# A nanobody against a carbohydrate-binding module protein

The target is a carbohydrate-binding module family 20 domain-containing protein from Kitasatospora cineracea, numbered from its first residue: MSSAPRRGDTAAAGTISPIDERWNVSDGAPAAAAFHATATTAYGQNPYLAGNLAELGGWDPAKAVPLTTGSGSYPVWSAGLQLPAGTPIAYEYLLKNPDGTVIWESGDNRTATTPPTGTFTADDTWR

The starting nanobody, also numbered sequentially: QVQLQESGGGLVQAGGSLRLSCTTSGLTLSYYVASWFRQAPGEEREFVGAISTSGGLTDYADSVKGRFTISRDNAKNTFYLQMNSLKTEDTAVYYCAANLDFRRPRSEKGAYWGQGTQVTVSS

Modelled complex:
């Protein structure tokens, strides 16, 4: 008996997993997620993304996802993540000041549901 | 369908302890902020406490700080309220709740709710 195949090719011990199920069903792979936030920042301020999921830091500002920008993209700040597919999320942006204080954006949580397949994209403006 | 069910309520003497449980189904609890509220007869429902999705952050009403502790076991889709040093003014129906928002941990907006469990503290 051969070892498990590399992908879903494995002829498992005794039976092969139904091939049509593996070929026809998404593996539940995480959805790619791209977050873009337009924010003007003061010197030394850095924007972050926080939200309900562990991948979004579980609402803990210390675990928030850093956003990045460059000279050709500013004032748009971005992060790319893998998030669970088909999943309701709530998130907000925050700024971390040089003195360690945190400023959260105003308003209610931003909400979305990640797609079952494909890419989630958010194009937001700091409020 | 999402369901939350409280258990562990009952009659207890002042100074005693109770542990409430909230068992959830139809949601993945690790995506949700977990909270407890209570309502005494003739009063509006009041916030008791909330715990973040990971369990690293908590918020408690002043009236219960130091006496009540919220915890969660995401693997069991269950969260808890340990109530110590109970007082007669803690008598209420206790509700568990789940929502996505810890920025406003006392908010009831968008929450799923349990049916409530009675806690009665006698002298």
């Amino acid at each position: 008996m051969s070892s498990a195949p590399r992908r879903g090719d494995t002829a498992a011990a005794g039976t092969i997993s139904p091939i049509d199920e593996r070929w026809n069903v998404s593996d539940g792979a995480p959805a790619a997620a791209a977050f873009h936030a337009t924010a003007t920042t003061a010197y030394g301020q850095n924007p972050y993304l926080a939200g309900n999921l562990a991948e979004l830091g579980g609402w803990d500002p210390a675990k928030a996802v850093p956003l990045t920008t460059g000279s050709g993209s500013y004032p748009v700040w971005s992060a790319g993540l893998q998030l669970p597919a088909g999943t309701p999320i709530a998130y907000e942006y925050l700024l971390k000041n040089p003195d360690g204080t945190v400023i959260w954006e105003s308003g209610d949580n931003r909400t979305a549901t990640t797609p079952p397949t494909g890419t989630f994209t958010a194009d937001d403006t700091w409020r | 369908q999402v369901q939350l069910q409280e258990s562990g309520g009952g009659l207890v003497q002042a100074g005693g302890s109770l542990r409430l449980s909230c068992t959830t189904s139809g949601l993945t609890l690790s995506y949700y902020v977990a909270s407890w509220f209570r309502q005494a007869p003739g009063e509006e429902r009041e916030f008791v406490g909330a715990i973040s999705t990971s369990g690293g952050l908590t918020d408690y009403a002043d009236s219960v700080k130091g006496r009540f502790t919220i915890s969660r076991d995401n693997a069991k889709n269950t969260f808890y309220l340990q109530m110590n040093s109970l007082k007669t003014e803690d008598t209420a129906v206790y509700y568990c709740a789940a929502n996505l928002d810890f920025r406003r941990p006392r908010s009831e907006k968008g929450a799923y709710w349990g049916q409530g469990t009675q806690v009665t503290v006698s002298s």

All structures and all verdicts on binding here are computed by a prediction model, not measured in a laboratory, so whether any of these designs really binds is unknown.

## CDR1, CDR2 and the CDR3 aromatic

What happens when the nanobody takes L57Y in CDR2 together with F102L in CDR3?

The modelled interface deteriorates sharply, and the template stays as it was. In the template, Leu57 packs on the target's Asp60 and Phe102 on its Trp59. With both changed, the model no longer settles on a reliable placement. Losing the aromatic ring opposite Trp59 may contribute, but the pair cannot show which mutation does the harm.

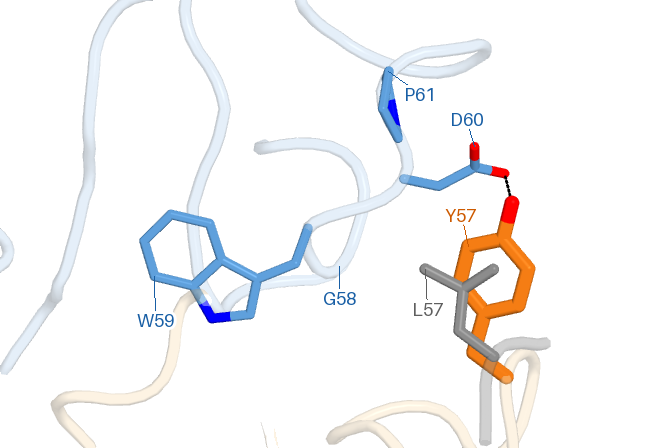
Close-up of L57Y near the target's Gly58, Trp59, Asp60 and Pro61, with the old side chain gray, the new one orange and the target's residues blue. Each close-up shows one of several predicted models, with close polar atoms joined by dashes; only those that persist from model to model count as bonds in the text.

How does CDR1 respond to Y31R combined with Y32F?

This mutant ranks far worse than the template, which is kept. Tyr31 makes a backbone hydrogen bond to the target's Asn52, while its side chain packs on Leu53, Pro84 and Thr87. Tyr32 has only a marginal contact with Pro88. The double mutant has no trustworthy pose. Exchanging an aromatic ring for a charged chain at position 31 could weaken the packing, though Y32F may share the blame.

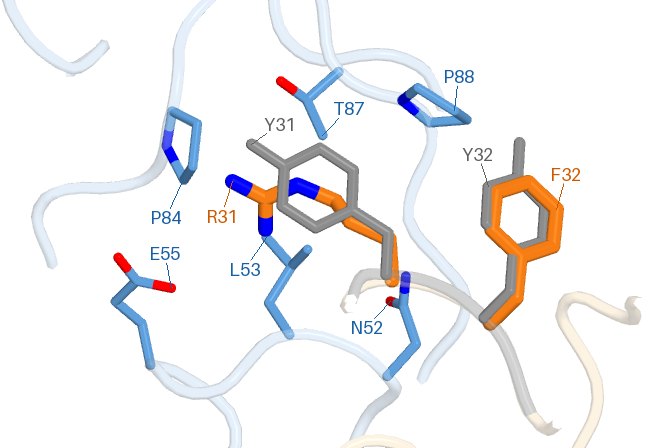
Y31R and Y32F laid onto the earlier design's pose, with the target's Asn52, Leu53, Glu55, Pro84, Thr87 and Pro88.

Can CDR1 carry Y31N while CDR3 carries F102L?

Predicted affinity falls by a large margin, so neither mutation is carried forward. The template's Tyr31 packing on Leu53, Pro84 and Thr87 and its Phe102 packing on Trp59 are both put at risk, and the binding position becomes uncertain. Asn31 and Leu102 both lack an aromatic ring, which plausibly costs packing, but the two effects cannot be separated.

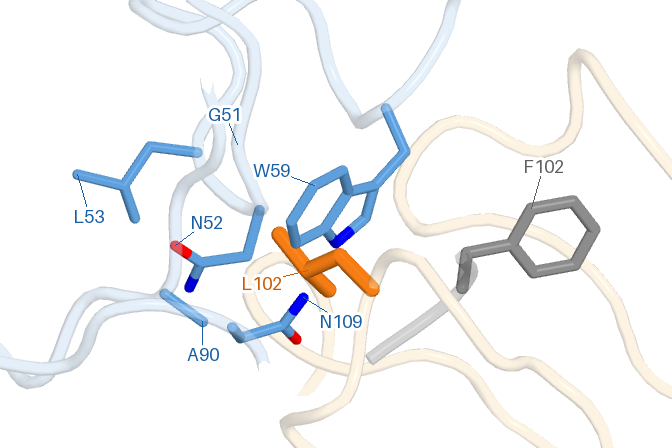
F102L laid onto the earlier design's pose, with the target's Gly51, Asn52, Leu53, Trp59, Ala90 and Asn109.

What if position 102 keeps an aromatic ring, as F102Y, and S30T is added in CDR1?

The combination is computed to be strongly unfavorable, and the template remains unchanged. Ser30 only grazes the target's Asn52, whereas Phe102 packs on Trp59. Tyr102 is still aromatic, so loss of the ring cannot be the explanation here. Its added polar hydroxyl may suit this packing poorly, but S30T could also matter. Again the model gives no dependable placement.

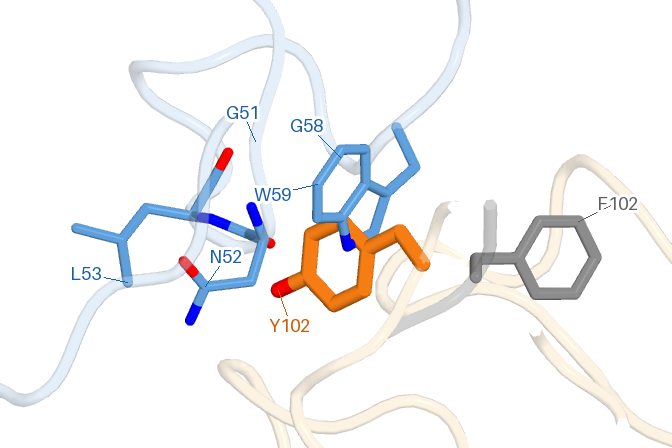
F102Y laid onto the earlier design's pose, with the target's Gly51, Asn52, Leu53, Gly58 and Trp59.

## The CDR3 arginines and CDR1

Does CDR3 need a charge at position 104, or will the neutral R104Q do?

R104Q ranks far worse, and Arg104 stays in the template. Arg104 forms a salt bridge with the target's Glu92, and its side chain hydrogen-bonds to the backbone of Gly107. Glutamine is polar but uncharged, so it cannot replace the salt bridge; that is a likely reason for the drop. No reliable pose remains in which to look for substitute contacts.

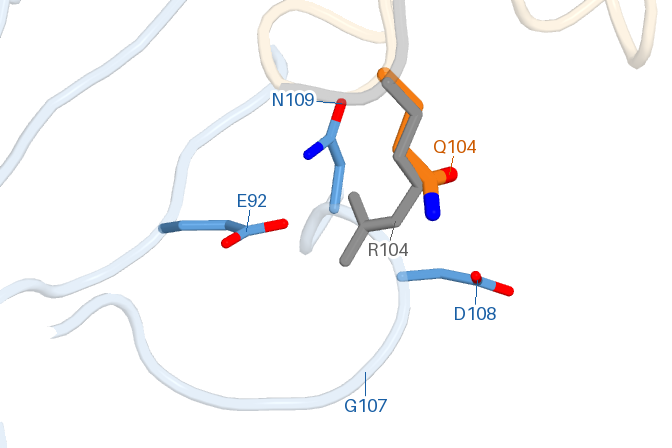
R104Q laid onto the earlier design's pose, with the target's Glu92, Gly107, Asp108 and Asn109.

What does R103L do to the neighboring arginine?

The modelled interface deteriorates greatly, and the mutation is dropped. Arg103 packs on the target's Trp59, Glu92 and Trp104 and also forms a salt bridge with Glu92. Leucine could still offer greasy contact to the tryptophans but has no charge to pair with the acid, which probably hurts. The model cannot place this mutant with confidence.

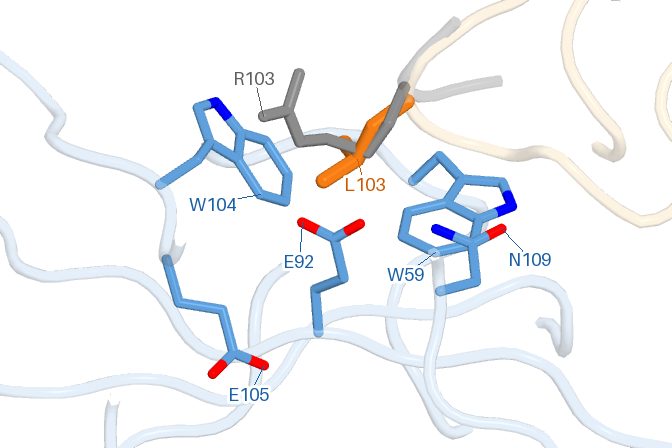
R103L laid onto the earlier design's pose, with the target's Trp59, Glu92, Trp104, Glu105 and Asn109.

How does Y31K fare when it is the only change in CDR1?

Predicted affinity drops far below the template's, so Tyr31 is retained. This time no second mutation clouds the result. The template's Tyr31 packs on Leu53, Pro84 and Thr87 alongside its backbone hydrogen bond to Asn52. A flexible, charged lysine may pack less well there than the aromatic ring, and the predicted placement loses its certainty.

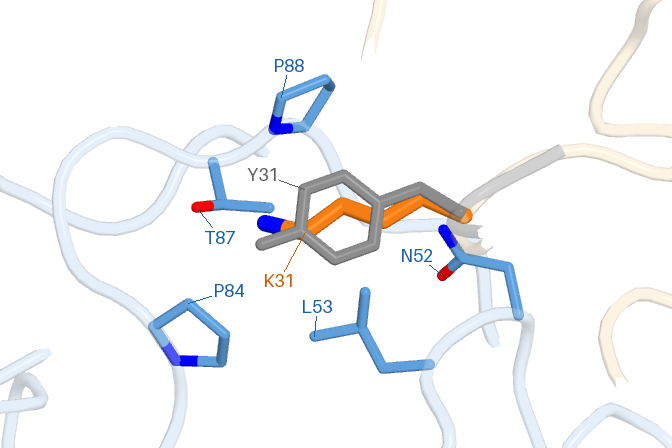
Y31K laid onto the earlier design's pose, with the target's Asn52, Leu53, Pro84, Thr87 and Pro88.

## CDR2 by Ala54, and the tip of CDR3

What changes when CDR2 takes S54Q?

The mutant ranks better, and S54Q enters the template. The nanobody's Ser54 has no steady contact with the target, while Gln54 packs on the target's own Ala54. The likely benefit is length: glutamine reaches a surface that the short serine leaves untouched.

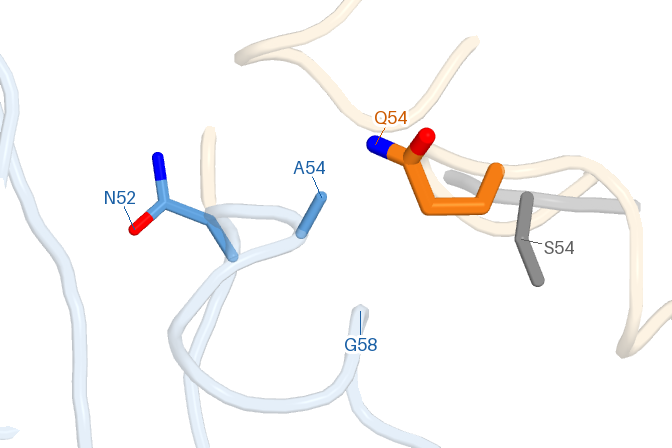
Close-up of S54Q near the target's Asn52, Ala54 and Gly58.

With Gln54 in place, what does Y31R do alone?

It is computed to be highly unfavorable, and the template keeps Tyr31. In this template Tyr31 packs on Leu53 and Thr87 and retains its backbone hydrogen bond to Asn52. As with lysine, a charged chain in place of the aromatic ring may be a poor exchange in this setting. The mutant's pose is too uncertain to show what Arg31 would touch.

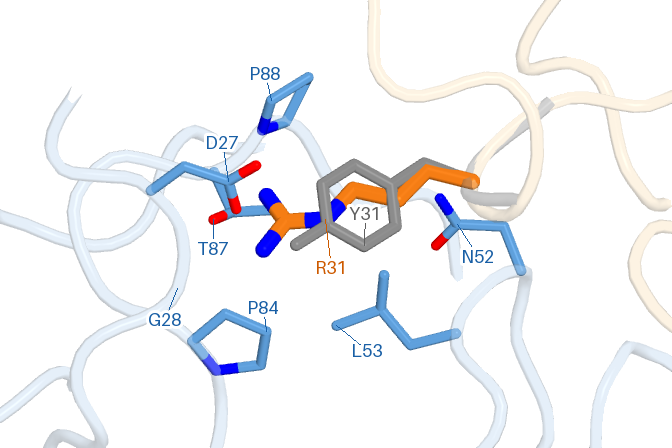
Y31R laid onto the earlier design's pose, with the target's Asp27, Gly28, Asn52, Leu53, Pro84, Thr87 and Pro88.

What is the effect of P105V, at a CDR3 position with no steady target contact?

The modelled interface improves, and P105V joins the template. Val105 touches the target no more than Pro105 does. The visible gain is next door, where Arg104 now packs on the target's Asp108 and forms a salt bridge with it. Proline is unusually rigid, so replacing it may let the neighboring arginine settle differently.

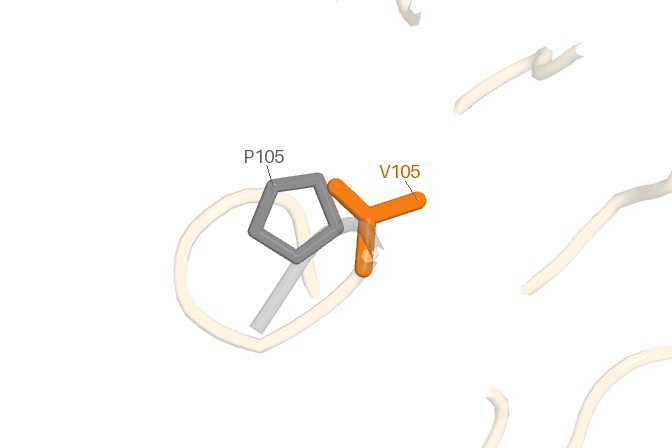
Close-up of P105V, where no target residue is close enough to be drawn.

Does Gln54 still matter in this template, or can Q54S restore the original serine?

Q54S ranks worse, so Gln54 stays. The packing on the target's Ala54 disappears, and Ser54 again has no steady contact. This matches the forward mutation, S54Q, and supports the idea that the longer side chain is useful here.

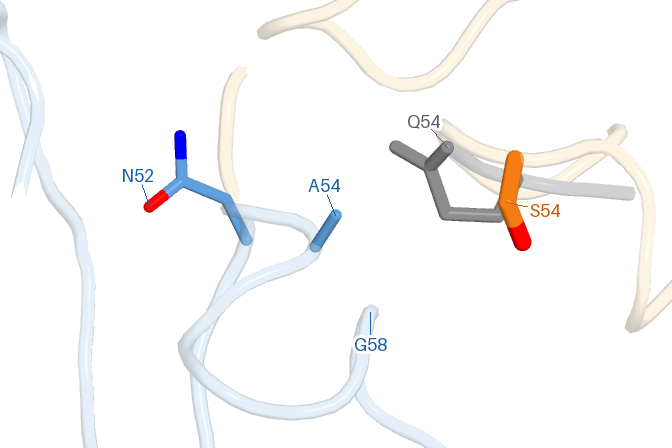
Close-up of Q54S near the target's Asn52, Ala54 and Gly58.

## CDR1, CDR2 and the base of CDR3

Can V33L in CDR1 and L57R in CDR2 work together?

Predicted affinity falls steeply, and both are left out. Val33 only brushes the target's Trp59, and Leu57 packs on Asp60. Arginine might have been expected to attract that acidic residue, so the known contacts do not explain the loss. Nor can it be assigned to one mutation, since the model offers no firm pose.

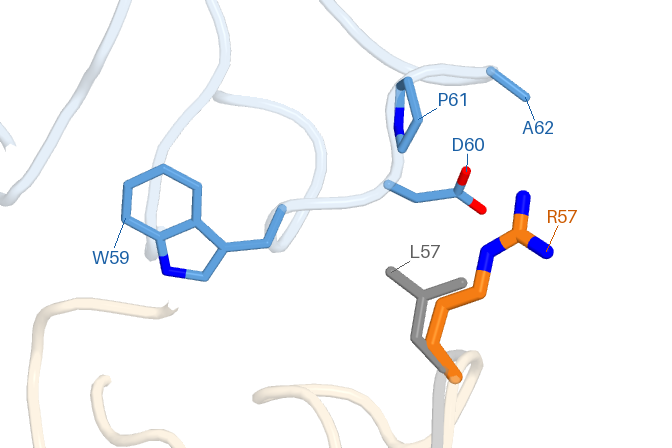
L57R laid onto the earlier design's pose, with the target's Trp59, Asp60, Pro61 and Ala62.

What if Y31R is paired with N99G in CDR3?

The pair is computed to be favorable, and both mutations enter the template. Arg31 keeps the backbone hydrogen bond to Asn52 and packs on Leu53, Pro84 and Thr87. Residue 99 has no steady target contact as either asparagine or glycine.

The whole pose shifts, however. Asp101 gains packing on Trp59 as Phe102 loses it, and Arg103 exchanges its salt bridge with Glu92 for one with Asp108, also giving up its packing on Trp104. Glycine's flexibility may help CDR3 rearrange, but N99G is not tested alone. P105V was also absent when Y31R failed by itself, so the source of the gain stays open.

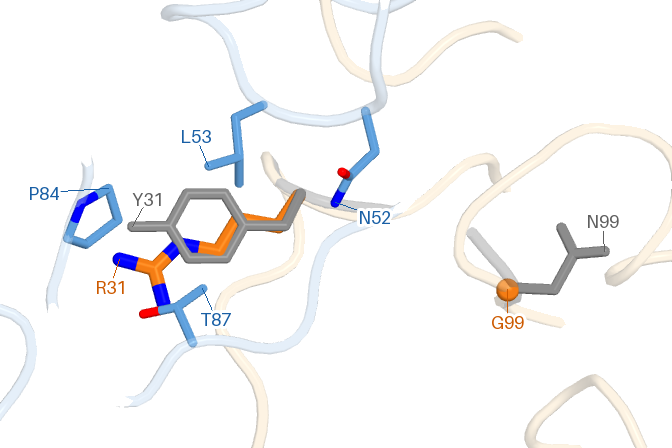
Y31R and N99G, with the old binder laid onto the new pose, near the target's Asn52, Leu53, Pro84 and Thr87.

Would a larger side chain, L100F, suit the base of CDR3?

It ranks far worse, and Leu100 is kept. Phe100 preserves the backbone hydrogen bond to Trp59 and the packing on Ala90, so its own contacts do not explain the fall. Around it the pose shifts: Phe102 returns to Trp59, and Arg103 goes back to Glu92 and Trp104, losing Asp108. The bulkier ring may disfavor the template's arrangement.

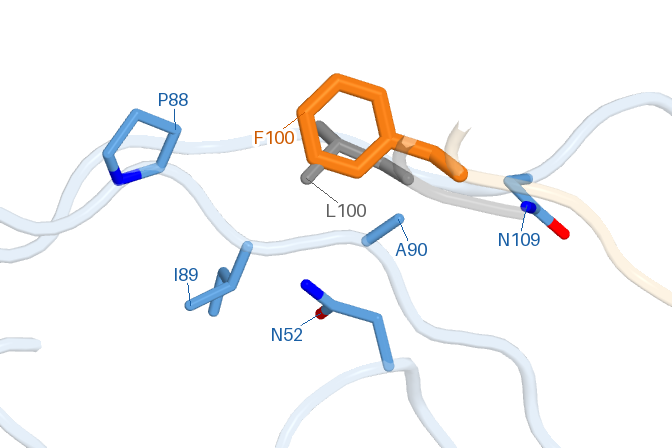
Close-up of L100F near the target's Asn52, Pro88, Ile89, Ala90 and Asn109.

## CDR1, Arg103 and Thr53

How does the template take S30R in CDR1 with R103H in CDR3?

The modelled interface deteriorates drastically, and neither is adopted. Ser30 has only a slight contact with Asn52, while Arg103 forms the salt bridge with the target's Asp108. Histidine is shorter and often uncharged, so it may pair less well with that acid. S30R could contribute too, and the mutant lacks a credible placement.

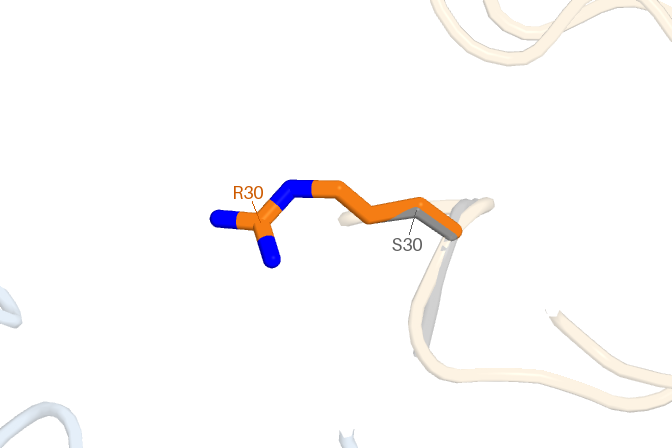
S30R laid onto the earlier design's pose, where no target residue is close enough to be drawn.

What do T53R and G56D do together in CDR2?

Predicted affinity falls heavily, and the template is unchanged. Thr53 packs on the target's Asn52, and its side chain hydrogen-bonds to that residue's backbone. Gly56 has no steady contact. Arginine may simply be too large for the threonine's place, but G56D leaves the cause unsettled, and no confident position emerges.

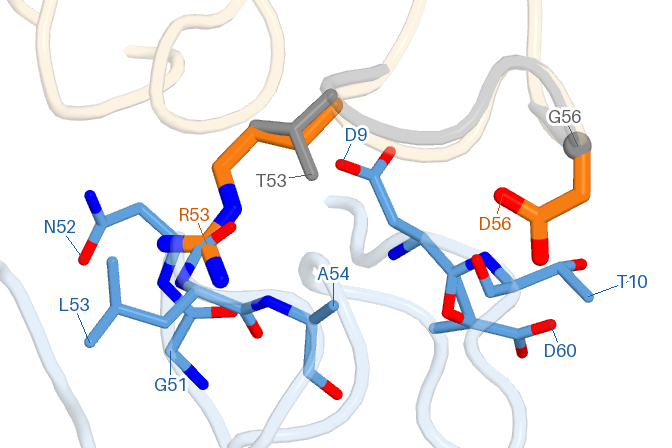
T53R and G56D laid onto the earlier design's pose, with the target's Asp9, Thr10, Gly51, Asn52, Leu53, Ala54 and Asp60.

And if position 53 alone changes, as T53Y?

This mutant also ranks far worse, so Thr53 remains. Tyrosine keeps a hydroxyl but is much bulkier, which again suggests that size is a problem beside Asn52. The model gives no reliable pose to confirm it.

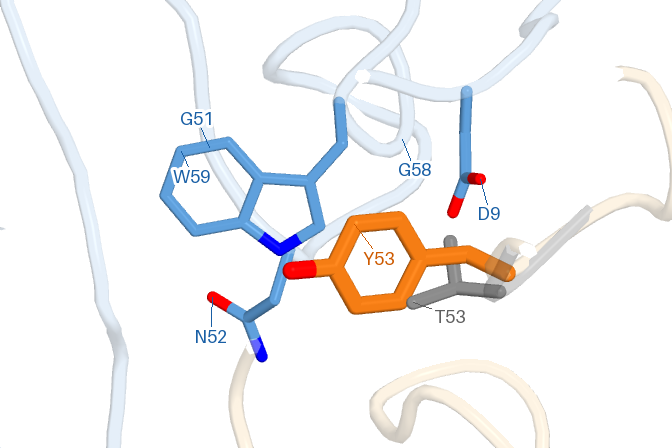
T53Y laid onto the earlier design's pose, with the target's Asp9, Gly51, Asn52, Gly58 and Trp59.

The best design overall carries S54Q, P105V, Y31R and N99G, and ranks far better than the start: QVQLQESGGGLVQAGGSLRLSCTTSGLTLSRYVASWFRQAPGEEREFVGAISTQGGLTDYADSVKGRFTISRDNAKNTFYLQMNSLKTEDTAVYYCAAGLDFRRVRSEKGAYWGQGTQVTVSS

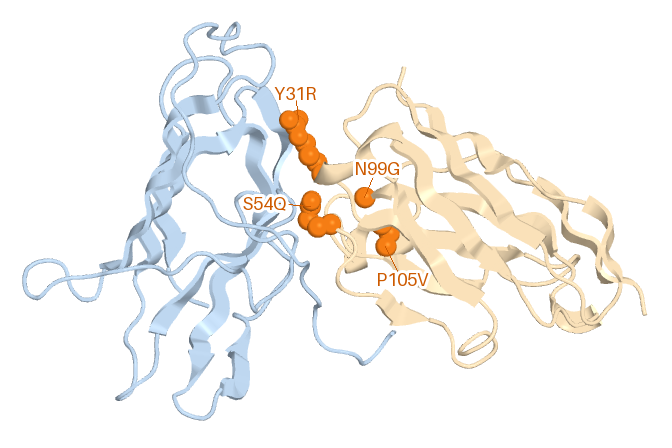
The whole final complex, with the target pale blue, the binder pale orange and the side chains that differ from the start shown as orange spheres.

## What this target wants from a binder

The predictions favor a small, polar threonine at position 53, where it meets the target's Asn52, and a glutamine at 54 long enough to reach Ala54. Position 31 should pack on Leu53, Pro84 and Thr87. Tyrosine does this in the early templates and arginine in the final one, but Arg31 is favored only alongside N99G and with P105V already present.

In CDR3, the predictions favor leucine at 100 over the larger phenylalanine, and a positively charged arginine at 103 facing the target's acids, finally Asp108. Arg104 also looks worth keeping, though it is tested only in the starting design and its salt bridge is absent from the final interface. Asp101 ends up beside Trp59 and Asn109, but is never varied. Residues 99 and 105 show that positions without steady contacts can still matter, perhaps through the loop's shape.

Leu57 and Phe102 are best left alone for now, with some doubt: every mutation there ranks far worse, but always with a partner. Above all, the predictions advise against bulk at 53 and 100 and against removing the arginine charges of CDR3.